Reading a nanobody interface with the spore protease YyaC

The starting design is a 119-residue nanobody that rests all three CDR loops and part of its framework against its target, the spore protease YyaC from Eubacteriales.

Target sequence: MESTTIYRENAAEQISEQLKPLLSRDIVLLCIGTENVTGDSLGPRVGTLIQNKMKRPLLVYGYEGCNVNAQNLVLAYDMVRVMHPEKQIVVIDAAVGDNEEVGCVQIHKGGIMPGAATNKNLPQVGDVSILGVVSKRGCQDFYSSHSDRVMLVEKMAETIAESIIMSA

Starting binder sequence: EVQLVESGGGLVQPGGSLRLSCAASGRTSDIYNMGWFRQAPGQEREFVALILIGTGATDYSDSAKGRFTISRDNAKNTVYLQMNSLKPEDTGVYFCAAFALGDEVYLYWGQGTQVTVSS

Structure prediction before any mutation:
């Protein structure tokens, strides 16, 4: 697992260096989250940014206005595999971690475990995962400012999107 | 519920062209992508092309790439498949498909339109 803080000056470049050896030529992005839940809005925001910034369209599932979230993820993943049977699926999702991990982007070879927060043992989703740690584990924080979480998610989404564009 | 209506099939000589249309109606707000599959007699249905409605990103099978172009008219909820340099191997029933992704996930199919490329 590779981890990079978004506050580093060249964070997108560093993340891109971690991604390139894991990515195939033919990828599909699966951006997981719910846009109207700030801590869960990372994936949809990344999807939207990539759509707006790339002139060569990537295959992106999940963006603002059309989310892939916990309610539809398993079926959506199955359908993406049917529609794109030979493509590598790269997952973007928000995560929680220790306090020192907040603001870091973590790159994993392999997918995510859907429903981990609900203690369900579901199959892995995806082939490569990009996780943004948006909050401390435990969810006990009473956020003192909504704008601080919004700004973190926005900066993280911009960093992840730029790194994907540099790697694709 | 989504209904898909294909049109534009027909008989064409090898090397010719056809333009297929697929109009979506009903609850179309959840449609994420639309595309084309085809089925020759005795064969399984195979992927031809798709387009993501929100982004315009496209994907093609190896057999379609370079000869076929998928496009869209979002105002009409319609996608098109321009098929050029047609070969007898392209003969089959062409089905429109729509992948809906919202609160529920569905894959909708049209009834198909026949394309025949005869030597």
């Amino acid at each position: 697992m590779e981890s990079t803080t978004i506050y580093r000056e060249n964070a997108a470049e560093q993340i891109s260096e971690q991604l390139k050896p894991l990515l195939s030529r033919d990828i599909v992005l699966l951006c997981i989250g719910t846009e109207n839940v700030t801590g869960d809005s990372l994936g949809p925001r990344v999807g939207t940014l990539i759509q707006n910034k790339m002139k060569r369209p990537l295959l992106v599932y999940g963006y603002e206005g059309c989310n892939v979230n916990a309610q539809n993820l398993v079926l959506a993943y199955d359908m993406v595999r049917v529609m794109h049977p030979e493509k590598q699926i790269v997952v973007i999702d928000a995560a929680v971690g220790d306090n020192e991990e907040v603001g870091c982007v973590q790159i994993h070879k392999g997918g995510i475990m859907p429903g981990a927060a609900t203690n369900k043992n579901l199959p892995q989703v995806g082939d490569v995962s990009i996780l943004g740690v948006v909050s401390k584990r435990g969810c006990q924080d009473f956020y003192s400012s909504h704008s601080d979480r919004v700004m973190l998610v926005e900066k993280m989404a911009e960093t992840i999107a730029e790194s994907i564009i540099m790697s694709a | 519920e989504v209904q898909l209506v294909e049109s534009g099939g027909g008989l064409v000589q090898p090397g010719g062209s056809l333009r297929l249309s697929c109009a979506a109606s009903g609850r179309t707000s959840d449609i994420y992508n639309m595309g084309w599959f085809r089925q020759a007699p005795g064969q399984e249905r195979e992927f031809v092309a798709l387009i993501l409605i929100g982004t315009g990103a496209t994907d093609y099978s190896d057999s379609a790439k370079g000869r076929f172009t998928i496009s869209r008219d979002n105002a009409k909820n319609t996608v098109y498949l321009q098929m050029n340099s047609l070969k007898p191997e392209d003969t089959g029933v062409y089905f429109c498909a729509a992948f809906a992704l919202g609160d529920e996930v569905y894959l909708y199919w049209g009834q198909g339109t026949q394309v025949t490329v005869s030597s």

All structures and binding verdicts here are computed predictions, with no experiment behind them. Residues are numbered sequentially along each chain, not by an antibody scheme.

In CDR1, binder Y32 lies along the target loop around Y61, and binder N33 hydrogen-bonds to that tyrosine. CDR2 covers target Q51, P57, L59, M83 and H84, and forms a salt bridge to target K87. CDR3 meets target Y61 and N72 and the helix bearing L75 and M79, while binder framework residue F37 leans on target M83. Each variant is built from the best design so far, called the reference, and compared with it.

Q: What happens to predicted affinity when N33I is introduced into the binder?

A: It falls, so the reference stays. Isoleucine cannot make the hydrogen bond that this CDR1 asparagine makes to target Y61, and the variant has no reliable modelled placement. Either the missing bond or the branched side chain could be responsible.

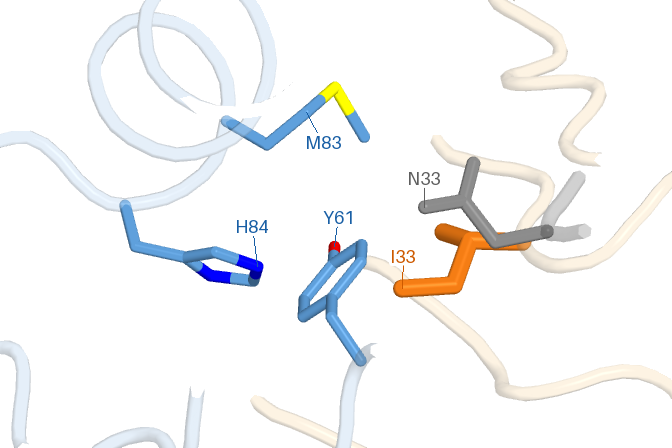
Binder N33I beside target Y61, M83 and H84, with the old side chain gray, the new one orange and target residues blue. Dashes in these pictures mark polar contacts in a single prediction; the text follows the consensus of the predictions, so the two can differ.

Q: Is predicted binding lost, preserved or gained with Y32K and T58N?

A: It declines sharply, and both are dropped. Binder Y32 hydrogen-bonds to the backbone of target V60 and G62 and lies against V60, Y61, Y63 and C66, whereas binder T58 in CDR2 only grazes target L59. Trading that ring for a flexible, charged lysine is the likelier cause, but the substitutions come together and yield no dependable structure.

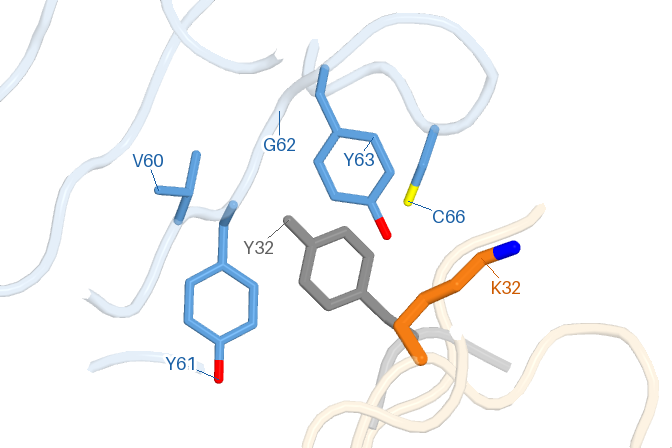
Binder Y32K with target V60, Y61, G62, Y63 and C66.

Q: Give me a call on N33A: keep, cut, or indifferent?

A: Keep; predicted binding improves greatly, and this becomes the reference. Alanine gives up the hydrogen bond and only brushes target Y61 and M83. Binder L52 now reaches target Y61, and binder L101 reaches target C66. Meanwhile, binder G102 loses its backbone hydrogen bond to target N72, and binder D62 nears the like-charged target E86. Since isoleucine also removes the bond to Y61 yet fares worse, small size probably matters here, letting neighbouring residues settle against the target.

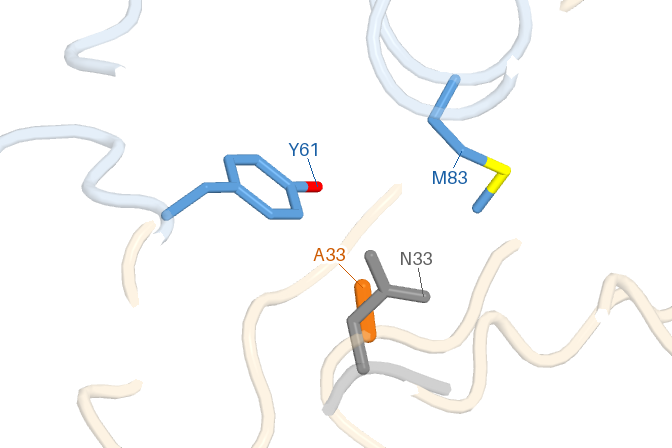
Binder N33A with target Y61 and M83.

Q: Should I expect G54N with V105P to leave binding intact, or change it?

A: Expect a change for the better; both enter the reference. In CDR2, binder G54 has no lasting contact, while N54 hydrogen-bonds to target Y63. In CDR3, proline covers the same target N72, L75 and A76 as valine and may stiffen the loop. Binder G102 regains its bond to target N72, and binder F99 loses contact with target M83. This pair alone cannot show which substitution helps.

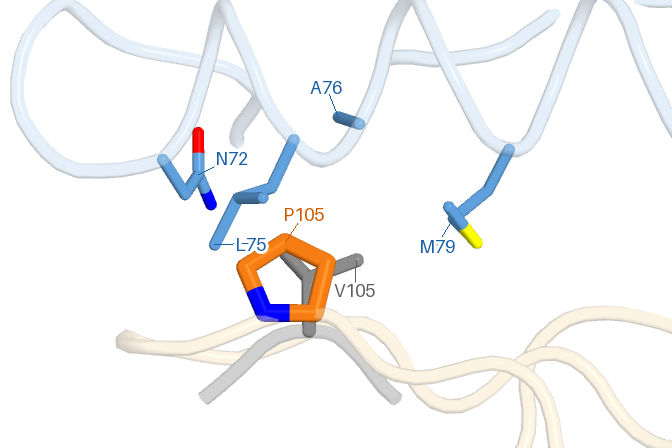
Binder V105P with target N72, L75, A76 and M79.

Q: Is complex formation favoured or disfavoured by L50Y?

A: Strongly disfavoured in the prediction, so leucine stays. Binder L50 in CDR2 sits against target M83 and H84, where a helix gives way to a loop. With tyrosine, no convincing arrangement emerges, perhaps because the long, rigid ring does not fit.

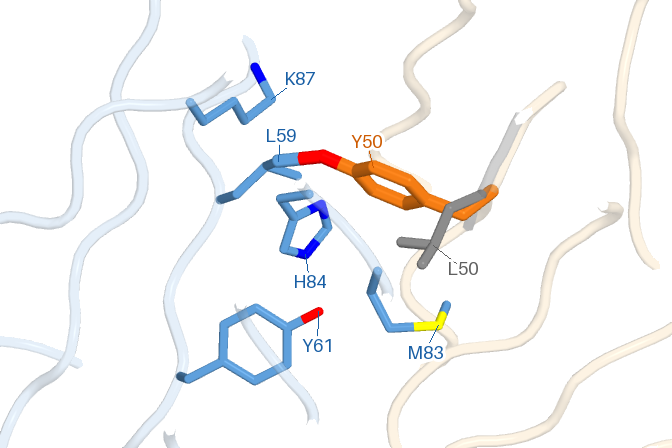
Binder L50Y with target L59, Y61, M83, H84 and K87.

Q: What happens to affinity when D59Y and F99L are introduced together?

A: Predicted affinity falls steeply, and neither is kept. Binder D59 in CDR2 touches target L59, hydrogen-bonds to target H84 and pairs its charge with target K87. Binder F99 in CDR3 nestles against target Y61, A76 and M79. The variant removes both the charge at 59 and the ring at 99, and with its placement uncertain, the blame cannot be divided.

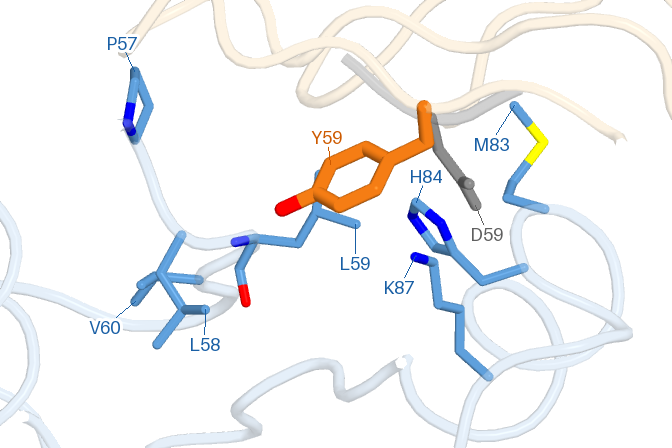
Binder D59Y, overlaid on the reference pose, with target residues including L59, H84 and K87.

Q: Is predicted binding lost, preserved or gained with Y32W and P105Y?

A: It declines greatly, and the reference stands. Tryptophan lacks the hydroxyl that binder Y32 can offer the backbone of target V60 and G62. Tyrosine at binder position 105 replaces a compact ring lying against target N72, L75 and A76. Either added bulk could disturb the fit, but there is no trustworthy complex to inspect.

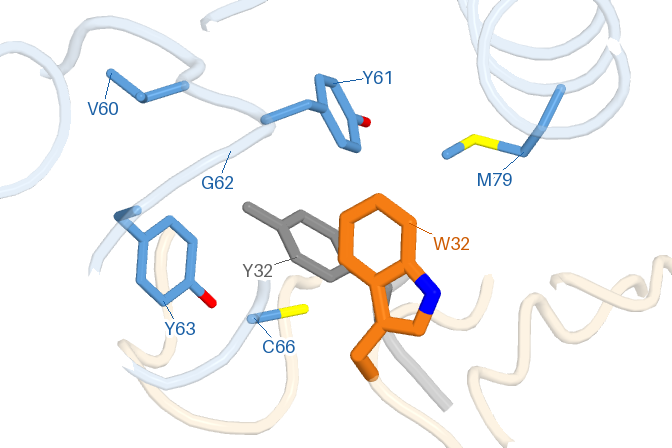
Binder Y32W with target V60, Y61, G62, Y63, C66 and M79.

Q: What is the call on L52V with D103Y: keep, cut, or indifferent?

A: Cut; predicted binding is much worse, with no settled binding mode. Binder L52 in CDR2 rests on target L59 and Y61, which the shorter valine may struggle to reach. Binder D103 in CDR3 only skims target Q71 and N72, although a large tyrosine there could cause trouble of its own.

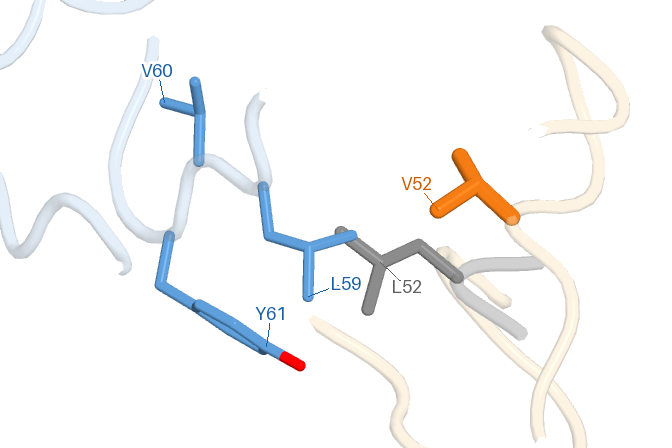
Binder L52V with target L59, V60 and Y61.

Q: Should I expect L101I to leave binding intact, or change it?

A: Expect a large change for the worse, so leucine remains. Binder L101 in CDR3 presses against target V68, whereas isoleucine makes only glancing contact with target Y61, N67, V68 and N72. The two are equal in size and similarly hydrophobic, which points to shape: branching next to the backbone may prevent close packing.

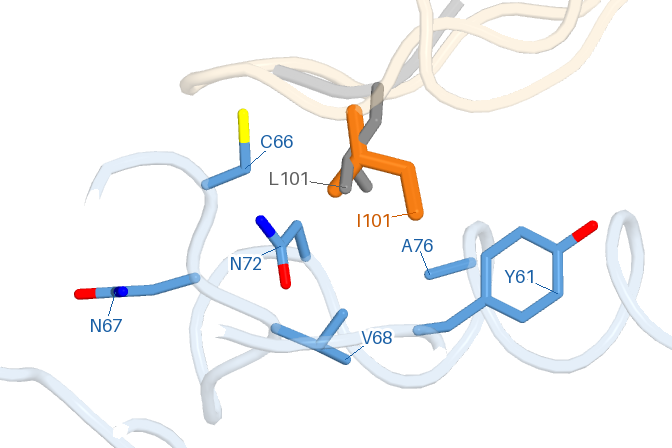
Binder L101I with target Y61, C66, N67, V68, N72 and A76.

Q: Is complex formation favoured or disfavoured by N54A?

A: Neither; predicted formation is about the same, and the reference keeps N54. Alanine loses the hydrogen bond to target Y63 and scarcely meets that residue. The bond therefore seems dispensable. The earlier gain may owe more to V105P, though simply replacing binder G54 could also have helped.

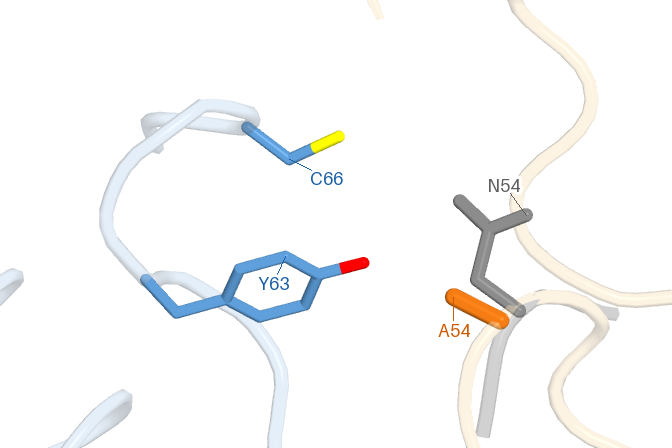
Binder N54A with target Y63 and C66.

Q: What happens to affinity when the binder receives D103P?

A: Predicted affinity holds roughly steady, and the substitution is not carried forward. Both aspartate and proline sit at the fringe of target Q71 and N72, so the charge apparently contributes little. This casts more suspicion on L52V in the earlier pair, without clearing D103Y.

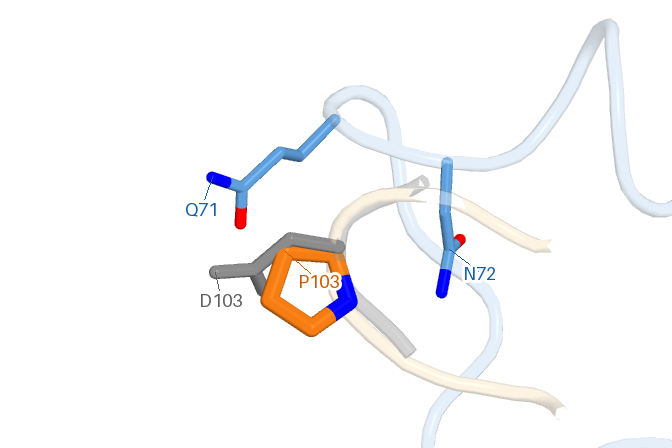
Binder D103P with target Q71 and N72.

Q: Is predicted binding lost, preserved or gained with T55H and L101R?

A: It drops heavily, and both are discarded. Binder T55 in CDR2 lies against target Q51, and binder L101 against target V68. The variant cannot be placed reliably. A charged arginine seems a poor partner for valine, and position 101 has already proved sensitive, but the larger histidine may contribute too.

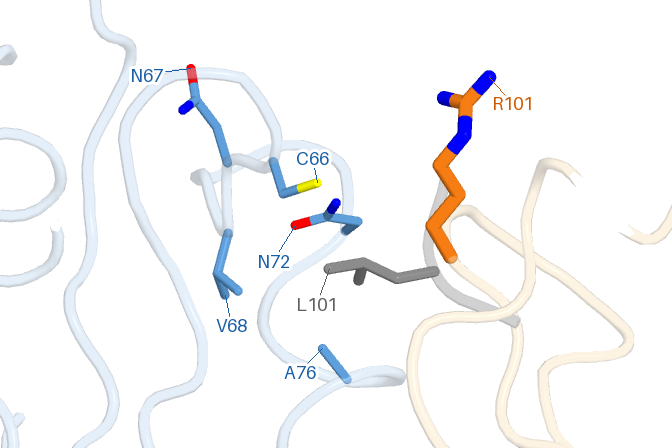
Binder L101R, overlaid on the reference pose, with target C66, N67, V68, N72 and A76.

Q: Give me a call on F99W: keep, cut, or indifferent?

A: Cut; predicted binding worsens greatly. Binder F99 fits between target Y61 on the loop and target A76 and M79 on the helix. Tryptophan leaves the binding mode unresolved, which suggests that this space cannot take a double ring.

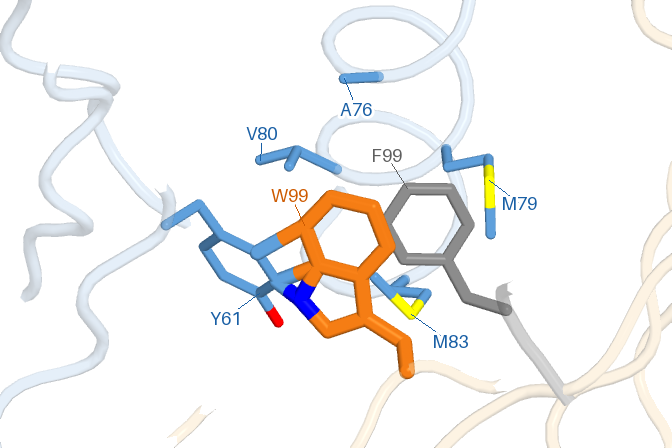
Binder F99W with target Y61, A76, M79, V80 and M83.

Q: Should I expect A97S to leave binding intact, or change it?

A: Expect it to stay essentially intact; the reference is unchanged. Binder A97, at the base of CDR3, contacts target M83, and the more polar serine only grazes it. That contact appears to carry little weight.

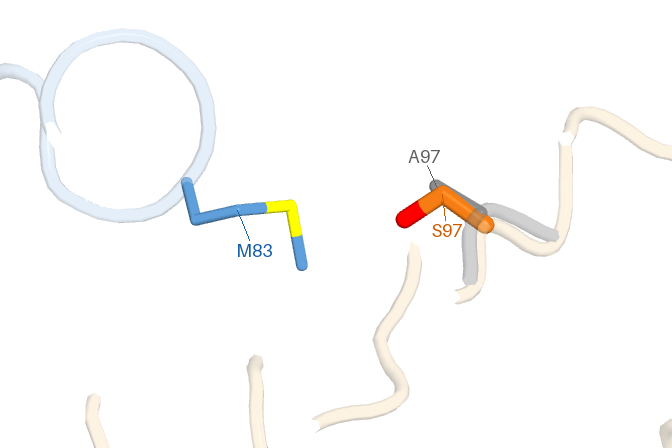
Binder A97S with target M83.

Q: Is complex formation favoured or disfavoured by L50T?

A: Strongly favoured in the prediction, making this the new reference. Threonine retains leucine's contacts with target M83 and H84 and adds a hydrogen bond to the M83 backbone. In the binder framework, F47 now meets target M83, and D62 gains a backbone hydrogen bond to target E86. Helix ends often expose carbonyls that a hydroxyl can satisfy. Given the tyrosine result, a smaller side chain may also let the framework approach.

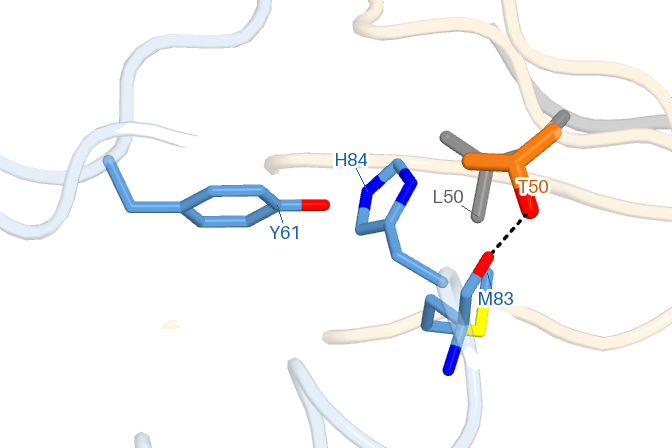
Binder L50T with target Y61, M83 and H84.

Q: What happens to affinity when L52M and D59S are introduced?

A: Predicted affinity falls a long way, and neither is kept. Methionine still contacts target L59 and Y61 but loses V60. Serine preserves the hydrogen bond to target H84 but gives up aspartate's packing and its salt bridge to target K87. Binder Y32 also trades its hold on target V60 for a bond to the target C66 backbone and contact with V68, while binder D62 loses its bond to target E86. The missing salt bridge is a plausible cause, but neither substitution is tested alone.

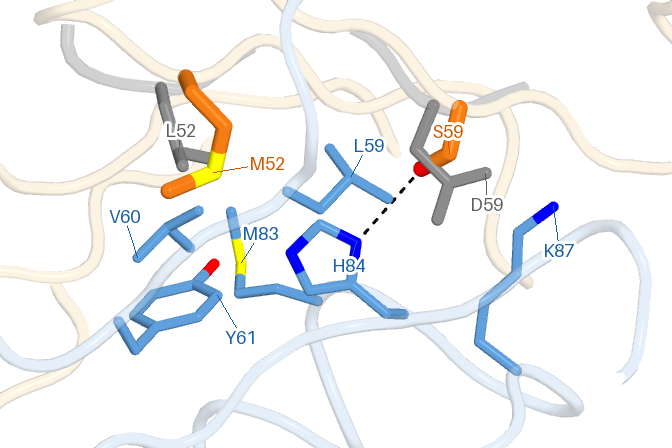
Binder D59S and L52M with target L59, V60, Y61, M83, H84 and K87.

The best design overall carries N33A, L50T, G54N and V105P. Its interface is modelled with confidence, and its predicted binding is far better than that of the start.

Final binder sequence: EVQLVESGGGLVQPGGSLRLSCAASGRTSDIYAMGWFRQAPGQEREFVATILINTGATDYSDSAKGRFTISRDNAKNTVYLQMNSLKPEDTGVYFCAAFALGDEPYLYWGQGTQVTVSS

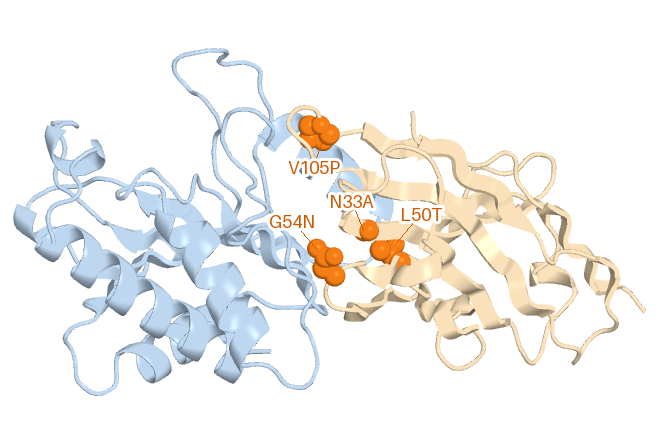
The whole final complex, with the target pale blue, the binder pale orange and side chains that differ from the start as orange spheres.

For this target, the predictions favour a closely fitted surface over the Y61 loop and the helix running through L75 to M83. The clearest gains come from smaller binder residues: alanine at 33 beside target Y61, and threonine at 50, where it can bond to the target backbone. Keep phenylalanine at binder position 99 and leucine at 101. On the weaker evidence of paired substitutions, the binder also does best with tyrosine at 32, leucine at 52, proline at 105 and aspartate at 59 facing target K87.

Binder positions 54, 97 and 103 tolerate the single substitutions tried. Avoid isoleucine at 33 or 101 and larger rings at 50 or 99, since a hydrophobic side chain appears to help predicted binding here only when its shape fits.